# Tuning a nanobody against a Deinococcus enzyme

The target is a gamma-glutamylcyclotransferase from Deinococcus. The site combines helices, loops and a little strand, with an acidic helical patch on one side and a proline-rich stretch near the end of the chain on the other. The binder is a 122-residue nanobody, with binding loops CDR1, CDR2 and CDR3.

The target sequence: MPADPTPDLPSSVFVYGTLMPDERYSGVASAAGAPERAERATLPGFVLHHLSPEGYPAVTPGAGTVHGWVLHYAPGTWAAALAHLDDLEGLHLRPPLYRRVPATPVTDAGTGRAWVYVYAREARLSAPGAVPVPSGRWTDVPDRHAPTPWPGDETEA

The starting nanobody: QVQLVESGGGLVQAGGSLRLSCAASGLRIIVYIMGWFRQAPGKEREFVAAINYDGDTKYADSVKGRFTISRDNSKNTQYLQMNSLKPEDTAVYYCAAVNEKGDPGDRDYYYWGQGTQVTVSS

Predicted starting complex, target first:
Amino acid sequence: MPADPTPDLPSSVFVYGTLMPDERYSGVASAAGAPERAERATLPGFVLHHLSPEGYPAVTPGAGTVHGWVLHYAPGTWAAALAHLDDLEGLHLRPPLYRRVPATPVTDAGTGRAWVYVYAREARLSAPGAVPVPSGRWTDVPDRHAPTPWPGDETEA
Amino acid sequence: QVQLVESGGGLVQAGGSLRLSCAASGLRIIVYIMGWFRQAPGKEREFVAAINYDGDTKYADSVKGRFTISRDNSKNTQYLQMNSLKPEDTAVYYCAAVNEKGDPGDRDYYYWGQGTQVTVSS
């Protein structure tokens, strides 16, 4: 039998920041069940920024290459994994923090299909603390983590 | 549709204990800063406790050493263990949540429960 000519939508995500293996939020990527595999990848056609004091990165379309991982999920875990990732990446916020879009990262096996979280708050990228990362490797950023700001620390209503 | 539902309130004598629960649906508490607030009649709502993704906790001075916030991500539920209760702890207790990454600059919690009454008698 010939292989299926086209899969509908991928059950995988390209991660480049806090969701990467051994990074701060890697536990979110595994919360509904671990990816069945993770492989190093690059994503051409995007540029990387680091956001300070937020302590996480942002990718947007541009003339660059971003380094990261593709996380592959089994069909039975994908929907739950996606819900955790979308929640973390603030797709429900108004305006959204990130948008999830299809992309074509490159692995040792060649070009694949995966989702990627593209930063959605363009005005933030023009403000102080948005620092380009020309290498496209978020792990090159020194002191890239930040404590979570506590919303209940002050005169909260 | 996000819902936060508190339970475990009630009437207790001074010196006693209660454990409040907040069951969440429509969000995954693991990626939220989860909090407890309380409001006594005629008073403004006040911060009680919060817990973040890393498990770090924060408490109002008035409850430090007596109250413990915790969560169980597998049950999508957070808890407030209240020990050595005093009459001044009498209030409606509210569960609250704000996204770990998308916390707006205004520092407000986005989601709120409807509250559970705690009454501490002398």
């Amino acid at each position: 039998m010939p292989a299926d000519p086209t899969p509908d939508l991928p059950s995988s995500v390209f991660v480049y920041g806090t969701l990467m293996p051994d990074e701060r939020y890697s536990g979110v990527a595994s919360a509904a069940g671990a990816p069945e595999r993770a492989e190093r990848a690059t994503l051409p056609g995007f540029v990387l920024h680091h956001l300070s004091p937020e302590g996480y990165p942002a990718v947007t379309p541009g003339a660059g290459t971003v380094h990261g991982w593709v996380l592959h999920y089994a069909p039975g875990t994908w929907a739950a994994a996606l819900a955790h990732l979308d929640d973390l990446e603030g797709l429900h916020l108004r305006p959204p923090l990130y948008r999830r879009v299809p992309a074509t990262p490159v692995t040792d096996a060649g070009t694949g299909r995966a989702w990627v979280y593209v930063y959605a708050r363009e005005a933030r990228l023009s403000a102080p603390g948005a620092v380009p990362v020309p290498s496209g490797r978020w792990t090159d950023v020194p002191d890239r983590h930040a404590p979570t700001p506590w919303p209940g620390d002050e005169t909260e209503a | 549709q996000v819902q936060l539902v508190e339970s475990g309130g009630g009437l207790v004598q001074a010196g006693g204990s209660l454990r409040l629960s907040c069951a969440a649906s429509g969000l995954r508490i693991i990626v939220y800063i989860m909090g407890w607030f309380r409001q006594a009649p005629g008073k403004e709502r006040e911060f009680v406790a919060a817990i973040n993704y890393d498990g770090d906790t924060k408490y109002a001075d008035s409850v430090k050493g007596r109250f413990t916030i915790s969560r169980d991500n597998s049950k999508n539920t957070q808890y407030l263990q209240m020990n050595s209760l005093k009459p001044e702890d009498t209030a409606v207790y509210y569960c609250a949540a704000v996204n770990e990454k998308g916390d707006p600059g205004d520092r407000d919690y986005y989601y709120w429960g409807q509250g559970t009454q705690v009454t501490v008698s002398s």

Nothing here is measured: the structures are computed, and every effect on binding is a model's judgment of the predicted interface. Residues are numbered sequentially along each chain, without an antibody numbering scheme. All mutations are in the nanobody, and each mutant is built on and compared with the incumbent, the best design so far.

1. What happens on changing glycine 102 to threonine? This CDR3 glycine only grazes the target's Leu93 and Leu97. The mutant is a poorer predicted binder and is dropped. Threonine does rest against Leu93, but the nanobody's Tyr32 loses its hydrogen bond to the target's His92. Perhaps a branched side chain restricts a loop that benefits from glycine's flexibility.

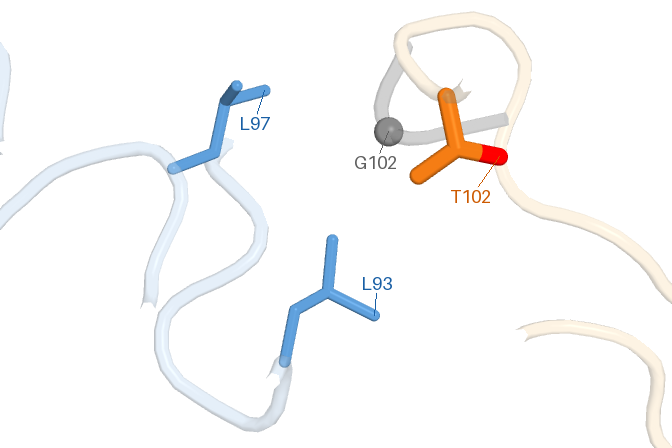
Glycine 102 to threonine near the target's Leu93 and Leu97, with the old residue in gray, the new one in orange and target residues in blue. In every panel, a dashed line is a polar contact in that particular model; the text goes by what most predictions agree on, which may be fewer bonds.

2. How about aspartate 108 to glycine? The aspartate, in CDR3, has only a glancing contact with the target's Glu156. Predicted binding is about the same, and the incumbent stays. The glycine merely brushes the target's Pro151, so neither residue seems to contribute much.

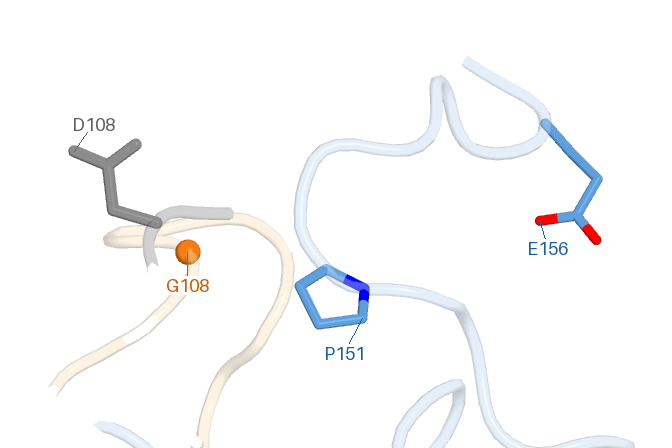
Aspartate 108 to glycine, with the target's Pro151 and Glu156.

3. What does tyrosine 32 to asparagine do? This CDR1 tyrosine lies against the target's Asp87 and hydrogen-bonds to its His92. By the model, the mutant is less likely to bind, so tyrosine stays. Asparagine forms a hydrogen bond to Asp87, but the ring's packing and the His92 bond go, as does the salt bridge from the nanobody's Arg28 to Asp87. A small amide probably cannot replace the ring's broad surface.

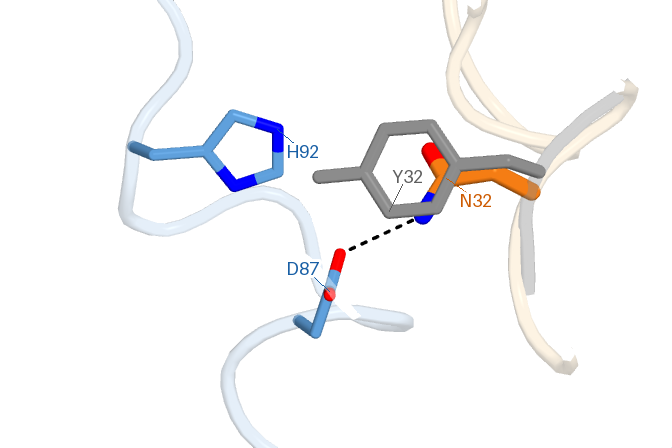
Tyrosine 32 to asparagine beside the target's Asp87 and His92.

4. What follows from lysine 101 to leucine? The CDR3 lysine sits against the target's Tyr25, Tyr56 and Leu88, bonds through its backbone to Tyr56, and forms a salt bridge with Glu89. The mutant is a far poorer predicted binder and is discarded. Leucine keeps that packing and the backbone bond, but cannot pair with Glu89. This suggests that the pocket wants both parts of lysine, the greasy stem and the charged tip.

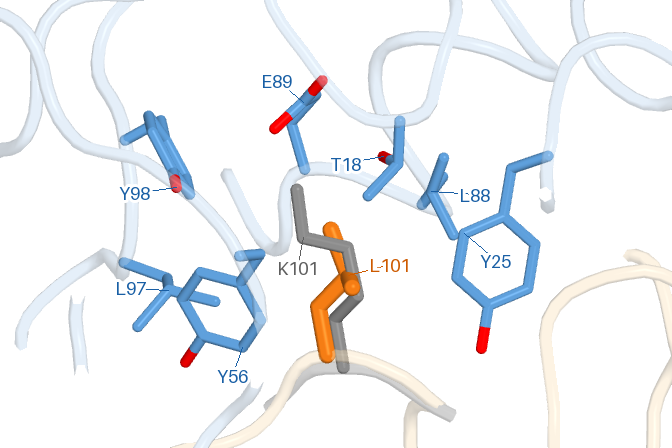
Lysine 101 to leucine among the target's Tyr25, Tyr56, Leu88 and Glu89.

5. How does arginine 107 to methionine fare? This CDR3 arginine just skims the target's Trp150 and Pro151. The model rates the mutant less likely to bind, and arginine is retained. Methionine makes only faint contact with the target's Arg94, and such light touches do not explain the decline.

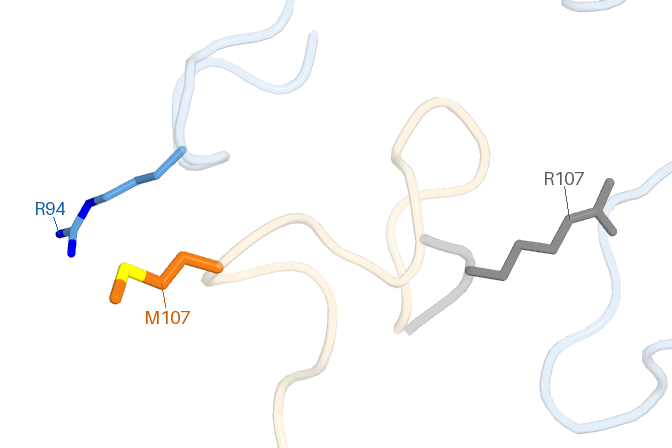
Arginine 107 to methionine near the target's Arg94, with the old binder overlaid on the new pose.

6. What about arginine 28 to asparagine together with asparagine 99 to serine? In CDR1, the arginine leans on the target's Ala83 and His84, hydrogen-bonds to Ala83 and Asp87, and forms a salt bridge with Asp87. The CDR3 asparagine bonds to Asp87's backbone. The mutant is about as likely to bind, by the model, and is not adopted. The new Asn28 packs on and bonds to the target's His84, while Ser99 bonds to its His92. New polar contacts may offset the old ones, though the two effects cannot be separated.

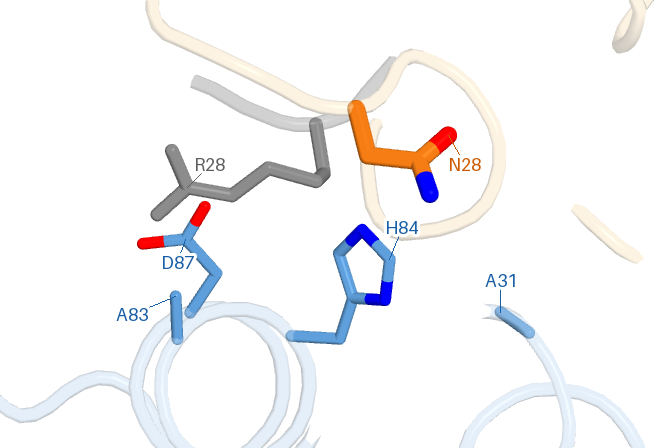
Arginine 28 to asparagine, with the target's Ala83, His84 and Asp87.

7. What comes of aspartate 54 to alanine? This CDR2 aspartate forms a salt bridge with the target's Arg24. The mutant is a better predicted binder and becomes the incumbent. Alanine has no lasting contact with the target, but elsewhere the nanobody's Lys101 settles against the target's Tyr98, and its Arg107 pairs with the target's Glu154. The old bridge may have been worth little, or may have held the nanobody at a less favorable angle.

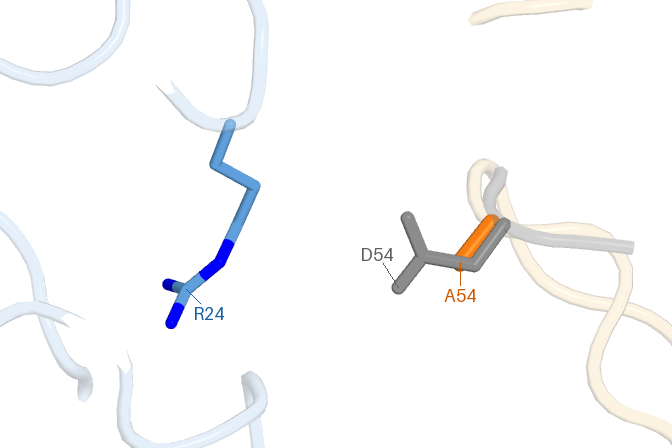
Aspartate 54 to alanine, with the target's Arg24.

8. What if tyrosine 32 to valine is paired with tyrosine 111 to aspartate? The nanobody's Tyr32 rests on the target's Asp87 and His92 and bonds to the latter, which Tyr111 in CDR3 only grazes. This mutant is far less likely to bind, by the model, and is set aside. Neither new residue holds a steady contact, and the nanobody shifts on the target. Losing the ring at 32 is a plausible cause, given the asparagine mutant, but the mutation at 111 may share the blame.

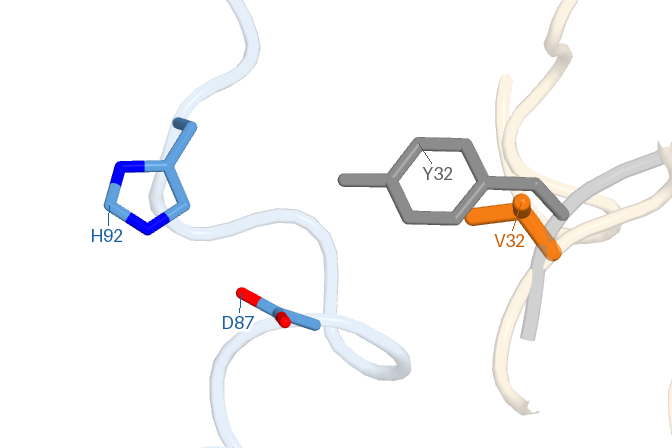
Tyrosine 32 to valine, with the target's Asp87 and His92.

9. What is the effect of arginine 28 to leucine? The arginine still reaches the target's Ala83, His84 and Asp87, with its hydrogen bonds and salt bridge. The mutant is a comparable predicted binder, so the incumbent stands. Leucine simply packs on His84. As with the earlier asparagine, that contact survives while the salt bridge goes, suggesting that arginine's polar network matters less than it appears to.

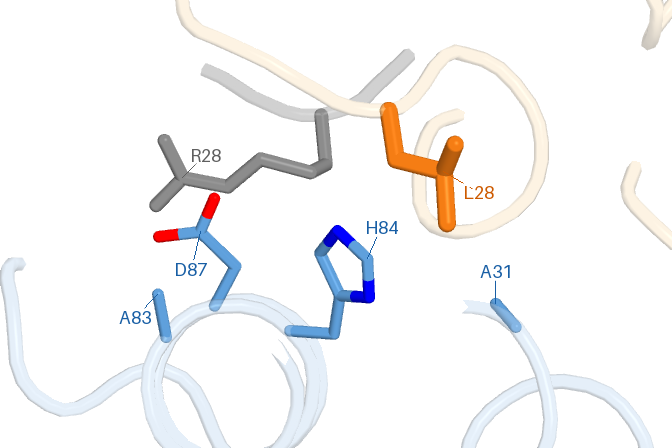
Arginine 28 to leucine near the target's Ala83, His84 and Asp87.

10. How does tyrosine 109 to asparagine turn out? By now this CDR3 tyrosine makes only slight contact with the target's Pro151. The model finds the mutant more likely to bind, and it takes over as incumbent. Asparagine packs on the target's Leu93 and hydrogen-bonds to the backbone of its Arg94. Meanwhile the nanobody's Tyr32 moves its hydrogen bond from the target's His92 to Asp87, and framework residue Phe47 meets the target's Pro151 and Gly152. A compact amide seems to fit this loop better than an underused ring.

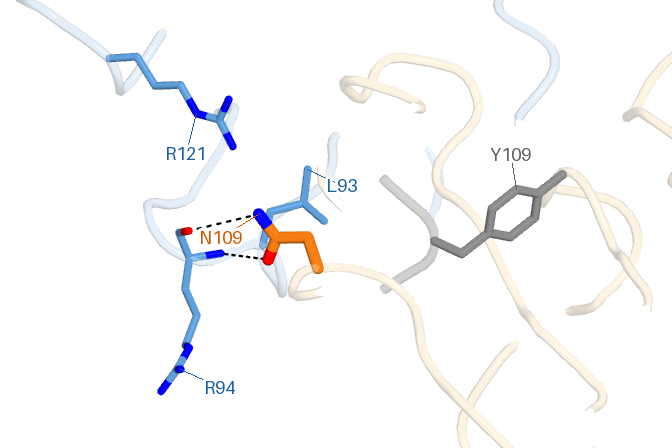
Tyrosine 109 to asparagine by the target's Leu93 and Arg94, with the old binder overlaid on the new pose.

11. Where does glycine 105 to tyrosine lead? This CDR3 glycine brushes the target's Glu154. Predicted binding hardly moves, and glycine stays. The tyrosine only skims the target's Asp153 and Glu156, an acidic tail that probably offers a ring little to pack against.

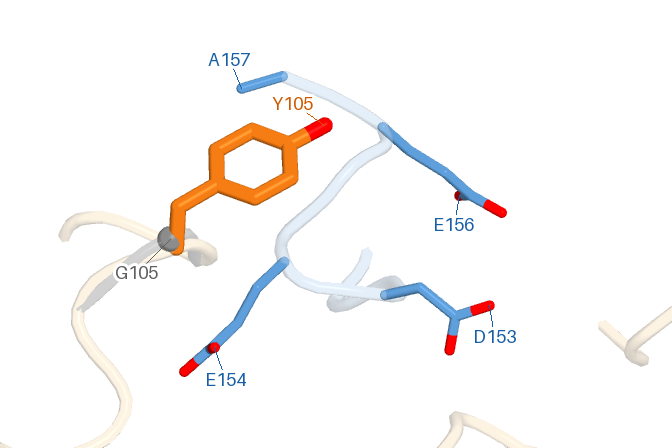
Glycine 105 to tyrosine near the target's Asp153, Glu154 and Glu156.

12. What happens with tyrosine 32 to isoleucine plus proline 104 to arginine? The tyrosine packs on the target's Asp87 and His92 and bonds to Asp87, while the CDR3 proline rests on the target's Pro149. The result is a much poorer predicted binder, which is not kept. Arginine still packs on Pro149 and bonds to the backbone of the target's Glu54, but isoleucine finds no stable contact and the pose moves. That echoes valine at 32, although removing a loop-stiffening proline could also hurt.

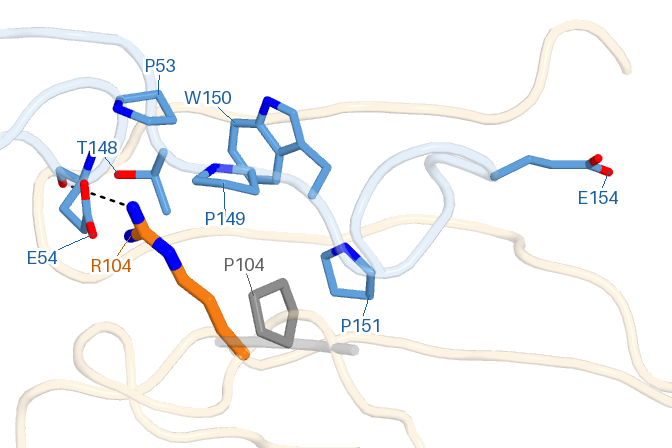
Proline 104 to arginine, with the target's Glu54 and Pro149.

13. And arginine 28 to proline with tyrosine 32 to arginine? The old arginine spans the target's Ala83, His84 and Asp87, and the tyrosine covers its Asp87 and His92. By the model, this mutant is less likely to bind, and the incumbent remains. Pro28 packs on His84, and Arg32 forms a salt bridge with Asp87 but loses the ring's packing. Charge pairing seems an inadequate substitute, though proline may also strain CDR1.

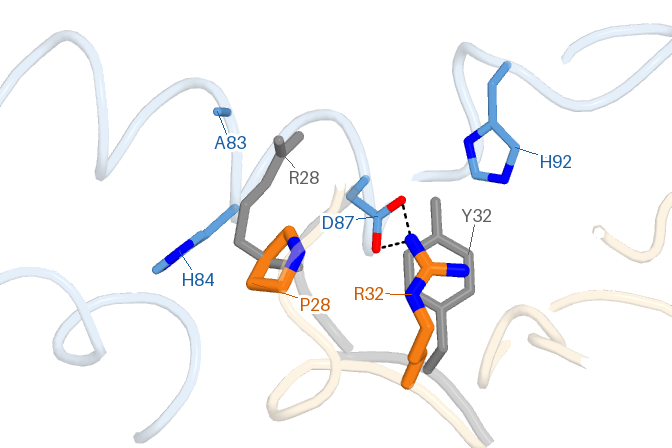
Arginine 28 to proline and tyrosine 32 to arginine, with the target's Ala83, His84, Asp87 and His92.

14. What do valine 31 to alanine and isoleucine 33 to methionine do together? Both lie in CDR1, the valine against the target's Val28, His84, Asp87 and Leu88, the isoleucine against its Trp150 and Pro151. The mutant is a better predicted binder and is the new incumbent. Alanine keeps only Asp87 and Leu88, methionine keeps both of isoleucine's partners, and the nanobody's Pro104 gains contact with Pro151. Removing branched side chains may let the surfaces settle together, but neither mutation can be credited alone.

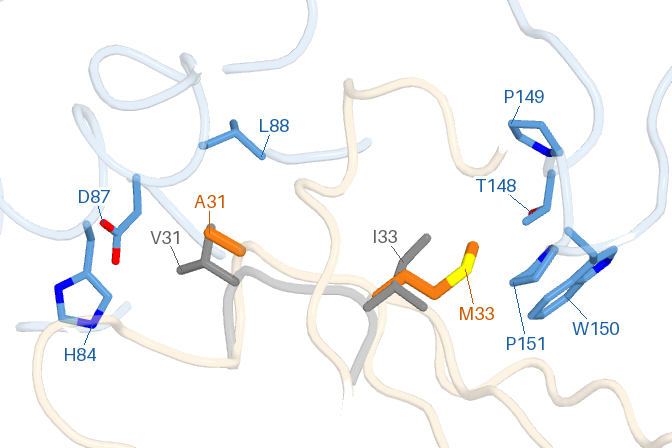
Valine 31 to alanine and isoleucine 33 to methionine, with the target's Asp87, Leu88, Trp150 and Pro151.

15. What changes with aspartate 56 to glutamate? This CDR2 aspartate lies against the target's Trp150. The mutant is no more or less likely to bind, by the model, so aspartate stays. Glutamate keeps that packing and adds a hydrogen bond to the target's Thr148, perhaps offset by the cost of ordering a longer side chain.

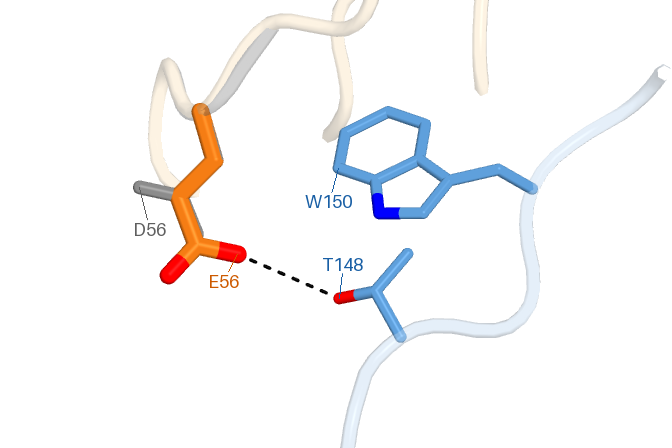
Aspartate 56 to glutamate beside the target's Thr148 and Trp150.

The best design overall is mutant 14, which carries aspartate 54 to alanine, tyrosine 109 to asparagine, valine 31 to alanine and isoleucine 33 to methionine. It is a far better predicted binder than the start, and the model is confident in its interface.

Its sequence: QVQLVESGGGLVQAGGSLRLSCAASGLRIIAYMMGWFRQAPGKEREFVAAINYAGDTKYADSVKGRFTISRDNSKNTQYLQMNSLKPEDTAVYYCAAVNEKGDPGDRDNYYWGQGTQVTVSS

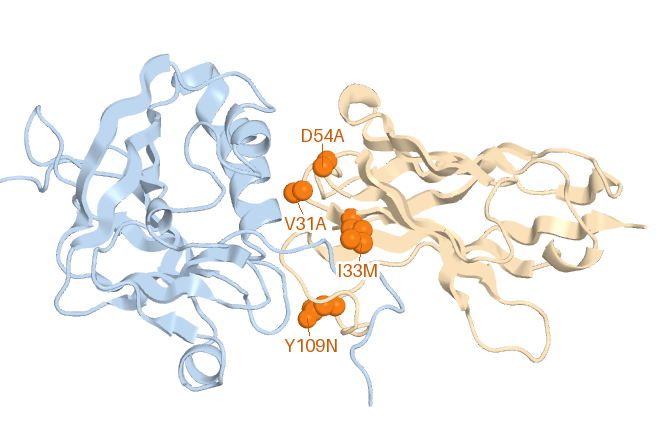
The final complex, with the target in pale blue, the nanobody in pale orange and the side chains that differ from the start as orange spheres.

So what does this target want? The predictions favor a long, positively charged side chain at nanobody position 101, lying among the target's Tyr25, Tyr56, Leu88 and Tyr98 and pairing with its Glu89. They favor tyrosine at 32 against the target's Asp87, and a small amide at 109 that reaches the backbone of the target's Arg94. On the other side, the nanobody's Met33, Phe37, Phe47 and Pro104 gather around the target's Pro151, while CDR2 covers its Trp150. Alanine suits position 54, and alanine at 31 does well alongside methionine at 33.

The predictions argue against trading Lys101's charge for a purely greasy side chain, against replacing Tyr32, and against threonine at 102 or methionine at 107. Positions 28, 56, 105 and 108 look more forgiving. Above all, they favor judging each contact in its setting: the salt bridge to the target's Glu89 appears crucial, the one to its Asp87 optional, and the one to its Arg24 not worth keeping.